# Designing a minibinder against a SnoaL-like protein

The target was a SnoaL-like domain-containing protein from Sulfitobacter.

Target sequence: MQPEFEKASDVSEYLLNRTGVALMQGDFESFAPCFILPQHIETFEGRCYVTDRETLHQIFRAVRENYRQRGVTRVVRHCVQAEFKSKNRVEALHEARVYRGDDLLQPPYRTFSWLERREEEGWKVAYSLYAITQAEDHINALLSATAPKRGPSPSH

Starting binder: SRRERIIEIIKKLIEVIVDVFLDILIKKADDDDDDDFFSFIRENLDSFRRIYKALKKLLRELENQ

Predicted complex (target, then binder):
């Protein structure tokens, strides 16, 4: 079922719920379809070009390992602002809080996301810029699939 | 101490820099196409990132003294 949304914030909340549940449950099969590939994932420390499903899986595992190491029990995210740019495009800003029990493990942070509706697949995340400033290992997990330096260059 | 105050000011500036850029992104005009949006990212994120990285480097130097 491809839900129709009247409000741009509902598109954002839909994807936050689906990706969040899948991430916390370790369910990559439900997680992966929520993303358009290839895409860039960006932070203020650097960017990662996510070319395919296996690259996305590496990031998924790295983020889950970061959460495990810190004892994360829940991540709360909510849409702060969202706007339709067309009927098939939403730009959204969301805020996230990472907890171990009642303890906030890092400052709340915001993420800008570009969301795109694909005609037969529904809404997906096409771009994210994470404004994490004080969780270096969290940032490193998001950037963990940076292309290796020694890969062959295309001969032109 | 004065050093601790400077560290806290730098942390706040870093938060302001990242928040300002996100506010600019979400407030960009509604009728922009994909090419205009990604051009804006390319032209502006690198500048904010350079400022961010300079502040983070300074912060690490102050914290390691």
């Amino acid at each position: 079922m491809q839900p129709e949304f009247e409000k741009a914030s509902d598109v954002s909340e839909y994807l936050l719920n689906r990706t969040g549940v899948a991430l916390m449950q370790g369910d990559f099969e439900s997680f992966a379809p929520c993303f358009i590939l290839p895409q860039h994932i960006e932070t203020f420390e650097g960017r990662c070009y996510v070319t395919d499903r296996e690259t996305l899986h590496q990031i998924f595992r790295a983020v889950r390992e970061n959460y495990r190491q810190r004892g994360v029990t829940r991540v709360v995210r909510h849409c702060v602002q969202a706007e339709f740019k067309s009927k098939n495009r939403v730009e959204a800003l969301h805020e996230a809080r990472v907890y171990r029990g009642d303890d906030l493990l890092q400052p709340p942070y915001r993420t800008f996301s570009w969301l795109e509706r694909r005609e037969e697949e529904g809404w997906k995340v096409a771009y994210s810029l994470y404004a994490i400033t004080q969780a270096e290992d969290h940032i490193n997990a998001l950037l963990s699939a940076t292309a290796p330096k020694r890969g062959p260059s295309p001969s032109h | 101490s004065r050093r601790e105050r400077i560290i806290e000011i730098i942390k706040k500036l870093i938060e302001v820099i990242v928040d300002v850029f996100l506010d600019i992104l979400i407030k960009k005009a509604d009728d922009d196409d994909d090419d205009d949006f990604f051009s804006f990212i390319r032209e502006n994120l690198d500048s904010f990132r350079r400022i961010y990285k300079a502040l983070k480097k300074l912060l690490r130097e102050l914290e390691n003294q």

Every structure and binding outcome described here was predicted by computation, not measured.

## The second helix and the target's sheet

The first variant carried the mutations F37->L/R42->H/L45->R. In the parent, meaning the best design so far, F37 rested on target E91, F112 and W114, L45 lay against target F44 and L129, and R42 had no stable partner. The variant ranked lower. L37 only grazed the sheet, while R45 traded nonpolar packing for a salt bridge to target E42, close to the potentially repulsive target R47.

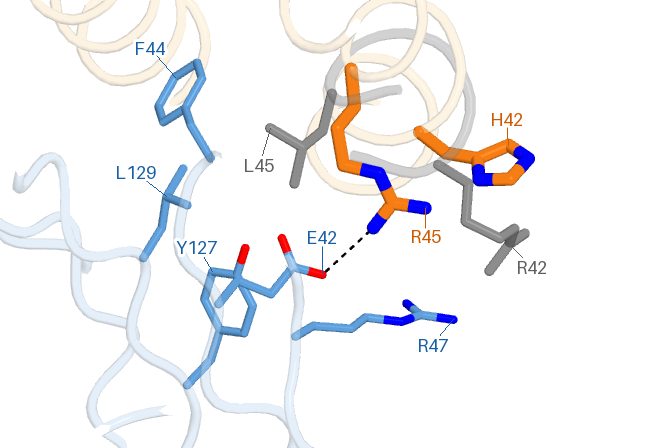
L45->R and R42->H, with old side chains gray, new ones orange, and target residues including E42, F44 and R47 blue. Dashes in these pictures mark polar contacts in a single prediction; only those that persist from model to model count as bonds in the text.

K11->Q/F37->L/L45->R repeated two of those mutations and replaced K11, which brushed target Q134. It ranked far below the parent. Q11 kept that light touch, but L37 again sat loosely and R45 again left target F44 and L129, suggesting that a salt bridge was poor compensation for lost packing.

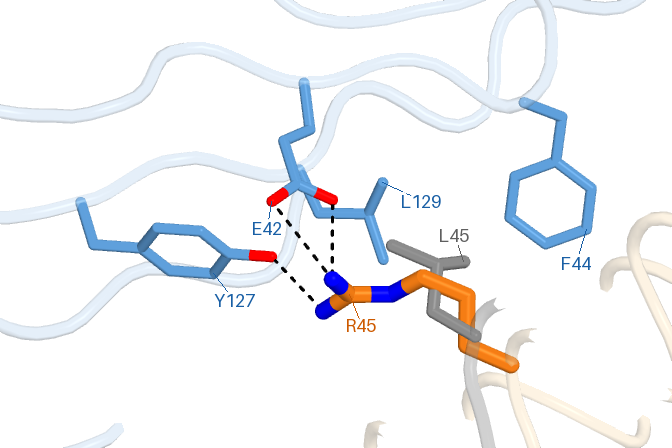
L45->R beside target E42, F44, Y127 and L129.

In K27->N/L45->R, the same leucine was replaced along with K27, which made no lasting contact. This pair was predicted to diminish binding greatly. N27 skimmed target Q81, and R45 settled near target E42 and R47. With F37 intact, the arginine was the likeliest cause, although it was never tested alone.

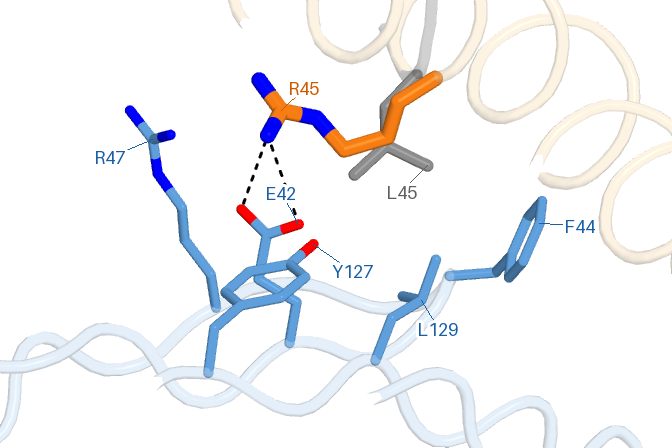
L45->R among target E42, F44, R47 and L129.

## The loops around target F44 and T133

E15->R/L25->N/Y52->R altered both helices. E15 had hydrogen-bonded to target T133, L25 had met target F112, and Y52 had leaned on target F44 while hydrogen-bonding to target E45. The variant ranked much lower. It could not be placed reliably on the target, so contacts could not explain the decline.

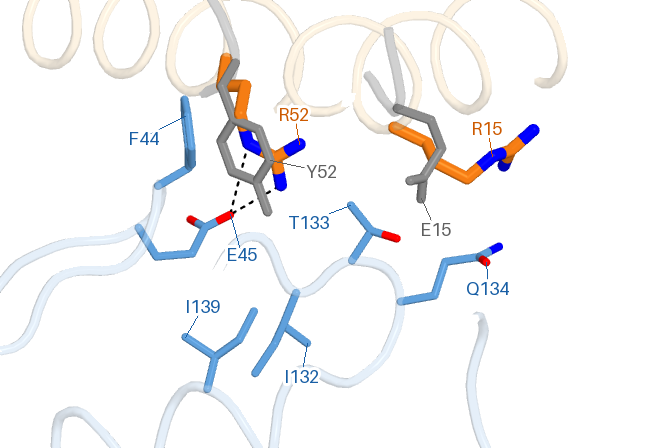
Y52->R and E15->R with target F44, E45, T133 and Q134.

Next came F21->T/Y52->F/R60->A. Besides that tyrosine, it replaced F21, which covered target F44 and L129, and R60, which formed a salt bridge with target E136. The parent ranked higher. T21 retained target F44 but lost L129, F52 kept its packing without the hydrogen bond, and A60 had no partner. Any of these losses could have contributed.

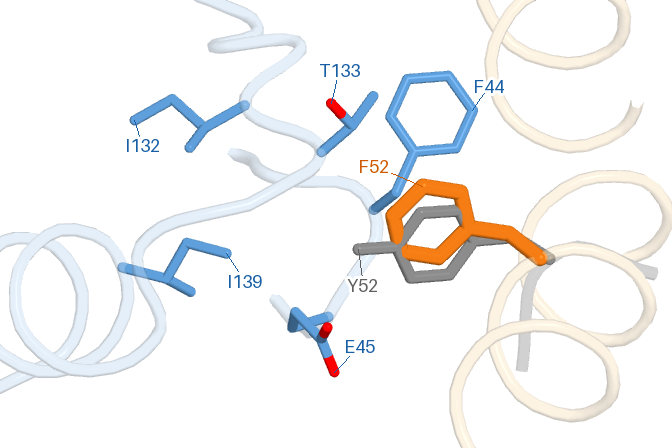
Y52->F near target F44, E45 and T133.

E15->D/F37->Y/K56->G added a hydroxyl to the ring lying on target E91, F112 and W114, and changed two residues that hydrogen-bonded to target T133, K56 doing so at its backbone. Predicted binding diminished sharply. Y37 gained a hydrogen bond to target E91 but left W114. Neither the shorter D15 nor G56 bonded to target T133, which may have loosened the hold on that loop.

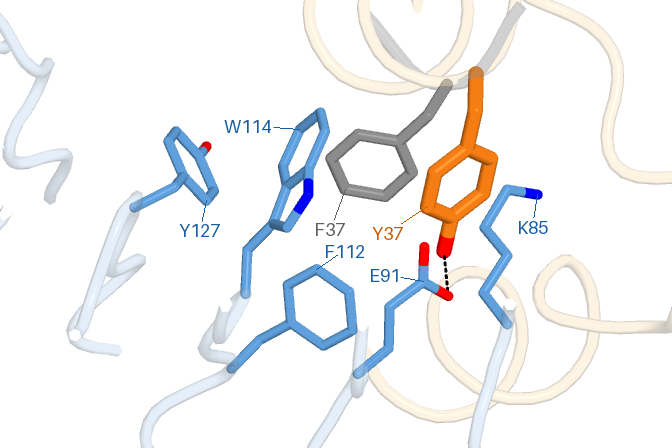
F37->Y against target E91, F112 and W114.

## The face of the first helix

E15->L/I26->K/L45->I changed the binder residues meeting target T133 (E15), target Q81, E91 and A92 (I26), and target F44 and L129 (L45). It ranked far lower. I45 preserved the leucine's partners, whereas L15 could not hydrogen-bond through its side chain and K26 retained only target Q81. The first-helix mutations were therefore the more plausible causes.

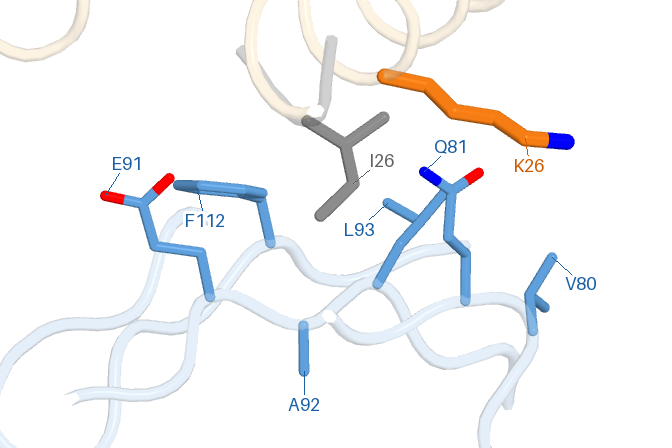
I26->K beside target Q81, E91, A92 and L93.

V18->T/R60->Q replaced a valine nestled among target F44, A131 and T133, and the arginine paired with target E136. These mutations were predicted to diminish binding. T18 lost target A131, and Q60 lost the salt bridge. Threonine is close to valine in size, so its hydroxyl may have suited this nonpolar contact poorly, though the two effects were not separated.

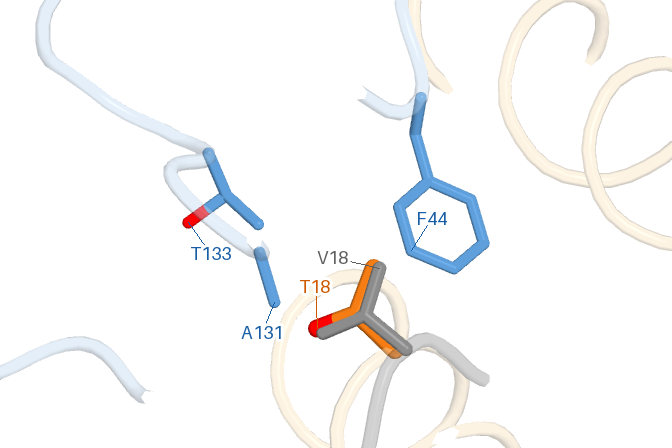
V18->T among target F44, A131 and T133.

V18->A/D23->Y/F37->M shortened the same valine, replaced an aspartate that grazed target L93, and removed the aromatic ring from the target's sheet. The result ranked well below the parent. A18 reached only target F44, Y23 found no stable partner, and M37 touched the sheet lightly. Thinner packing under both helices probably contributed.

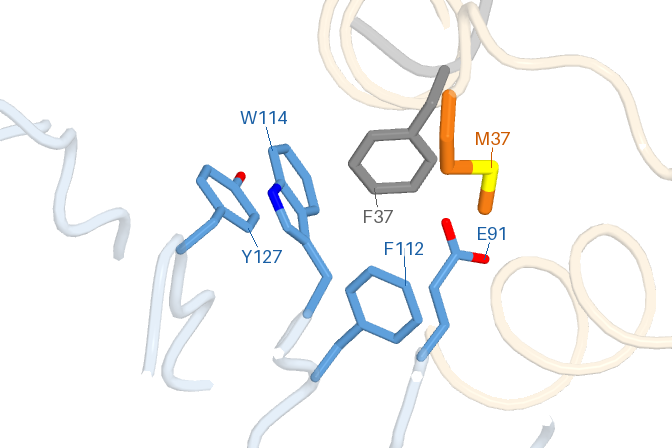
F37->M with target E91, F112 and W114.

In V18->A/D34->G, the alanine was combined with a mutation of loop residue D34, which paired with target R89 and rested on target W114. Again, binding was predicted to diminish greatly. A18 lost target A131 and T133, while G34 scarcely reached the aspartate's partners. Every variant at position 18 had lost target A131, suggesting that valine's two methyl groups fitted this site.

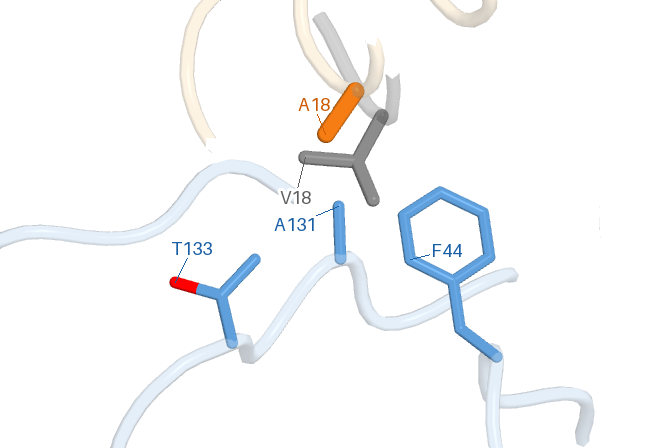
V18->A facing target F44, A131 and T133.

## The strands around target F112

F37->L/S39->D replaced the phenylalanine on target E91, F112 and W114, together with a serine that had no regular target contact. This variant ranked higher and became the parent. L37 lay against target E91 and F112, and D39 remained free of the target. Elsewhere, binder L22 added target F44 and F112, and binder D23 paired with target R110, although binder D34 lost its salt bridge.

A small reseating of the binder may explain the gain, and aspartate near the start of a helix can also stabilize it. Neither mutation was isolated, but the result suggested that L45->R had been the main burden in the earlier variants containing F37->L.

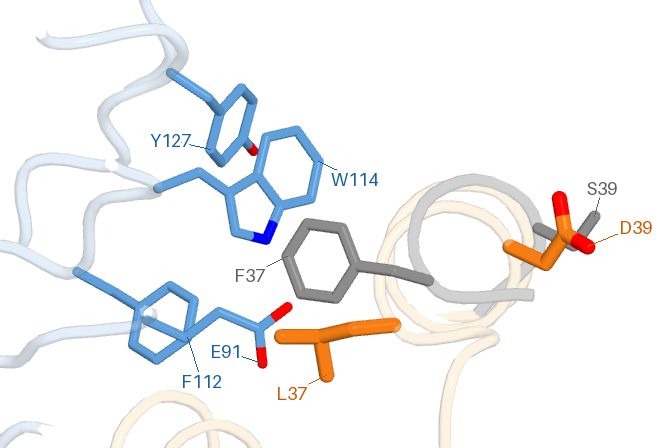
F37->L and S39->D near target E91, F112, W114 and Y127.

On this new parent, L22->H/F38->I/R49->P was tried. L22 had occupied a broad target patch including L93, F112 and L129, and F38 had touched target W114. R49 had paired with target E42, lain on F44 and hydrogen-bonded to the backbone of target T43 and G46. The variant ranked far lower, and no dependable binding arrangement emerged. Burying a polar histidine or putting proline in a helix could each have been disruptive.

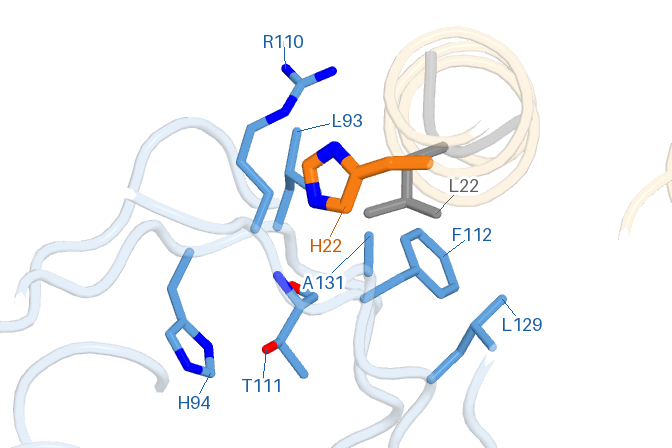
L22->H laid onto the parent's pose, with target L93, R110, F112 and L129.

A29->M/R49->I changed that arginine again, along with a loop alanine that touched target E83 and E91 and made a backbone hydrogen bond to target K85. It ranked below the parent. M29 kept the bond and reached target F112, but I49 retained only target F44. The missing polar contacts, along with reduced packing by binder L22, probably outweighed any benefit from methionine.

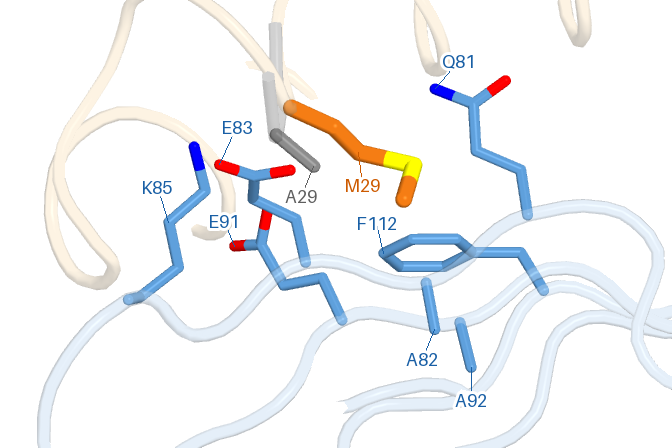
A29->M beside target E83, K85, E91 and F112.

## The edge at target E42

L25->M/L45->Y replaced one leucine on target F112 and another on target F44 and L129. The pair was predicted to diminish binding substantially. M25 still met target F112, but Y45 lay on target E42 instead of the leucine's partners, and binder I14 and L22 lost contacts. The larger ring may not have fitted the space left by leucine.

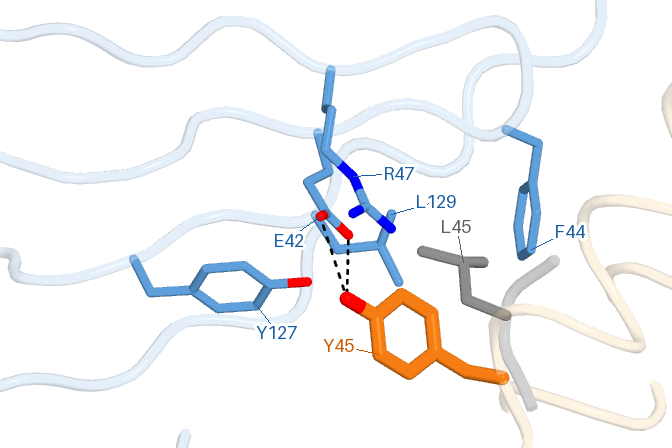
L45->Y with target E42, F44 and L129.

In E15->N/D19->W/R49->V, the arginine gripping target E42 and the adjoining loop was replaced together with E15, now hydrogen-bonded to target Q134, and D19, which brushed target R110. The parent ranked much higher. N15 bonded to target T133 and W19 rested on target R110, but V49 kept only target F44. As with isoleucine, a branched nonpolar residue apparently could not substitute for arginine, and binder L22 again lost packing.

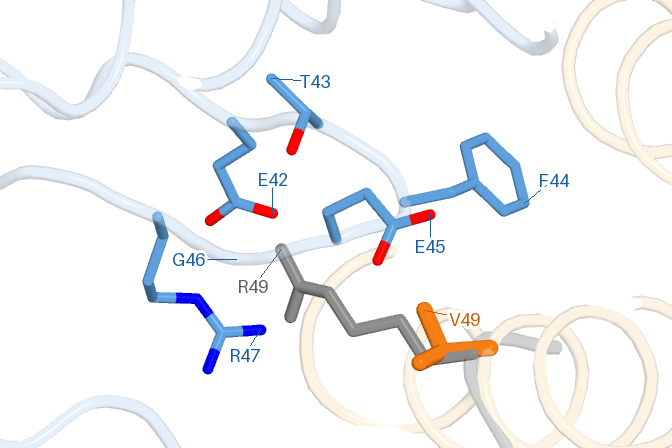
R49->V along target E42, T43, F44 and G46.

## The rim at target Q81 and E91

D19->N/K27->N/K28->R involved three loosely engaged residues: D19 grazed target R110, K27 had no stable partner, and K28 skimmed target K85. The variant was predicted to boost binding and was kept. N19 remained peripheral, N27 hydrogen-bonded to target Q81, and R28 formed a salt bridge with target E91 despite the nearby positive charge of target K85. These bonds may have outweighed the loss of binder D23's salt bridge and some L22 packing, though no single mutation could be credited.

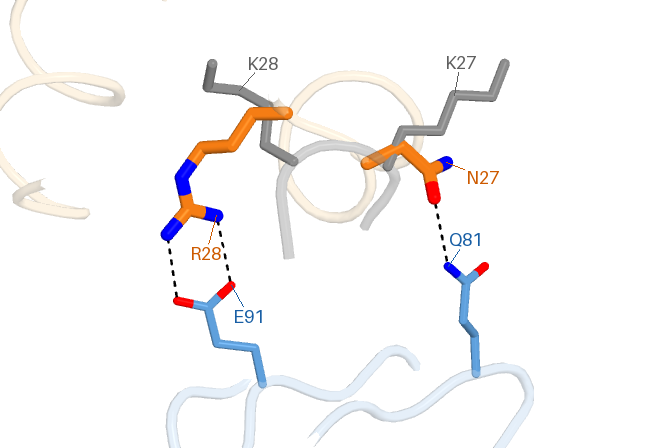
K28->R and K27->N with target Q81 and E91.

## What the target wants from a binder

The best design overall carried D19->N/K27->N/K28->R/F37->L/S39->D and ranked higher than the start, with a confidently predicted interface.

Final binder: SRRERIIEIIKKLIEVIVNVFLDILINRADDDDDDDLFDFIRENLDSFRRIYKALKKLLRELENQ

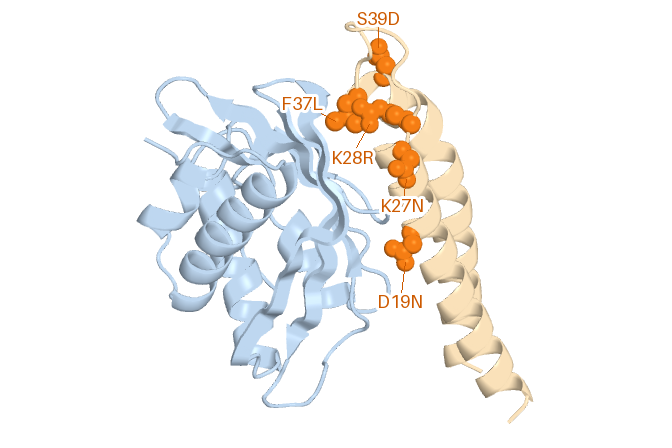
The final complex, with the target pale blue, the binder pale orange and side chains that differ from the start as orange spheres.

The predictions favored a nonpolar core, with binder V18, F21, L22 and L45 covering the target patch of F44, L93, L129 and A131. Beside it, binder L25, I26, L37, F38 and I41 covered target F112, W114 and Y127. Position 37 did not require an aromatic ring, at least alongside D39.

Around that core, they favored polar side chains with specific partners: binder E15 and K56 at target T133, binder R49 at target E42 and the neighboring backbone, and binder Y52 at target E45. At the rim, binder N27 and R28 added bonds to target Q81 and E91.

Because mutations always came in groups, the cautions are inferences. The predictions disfavored variants that shrank V18, put polar residues into the core, placed arginine or tyrosine at position 45, or stripped R49 of its charge and hydrogen bonds.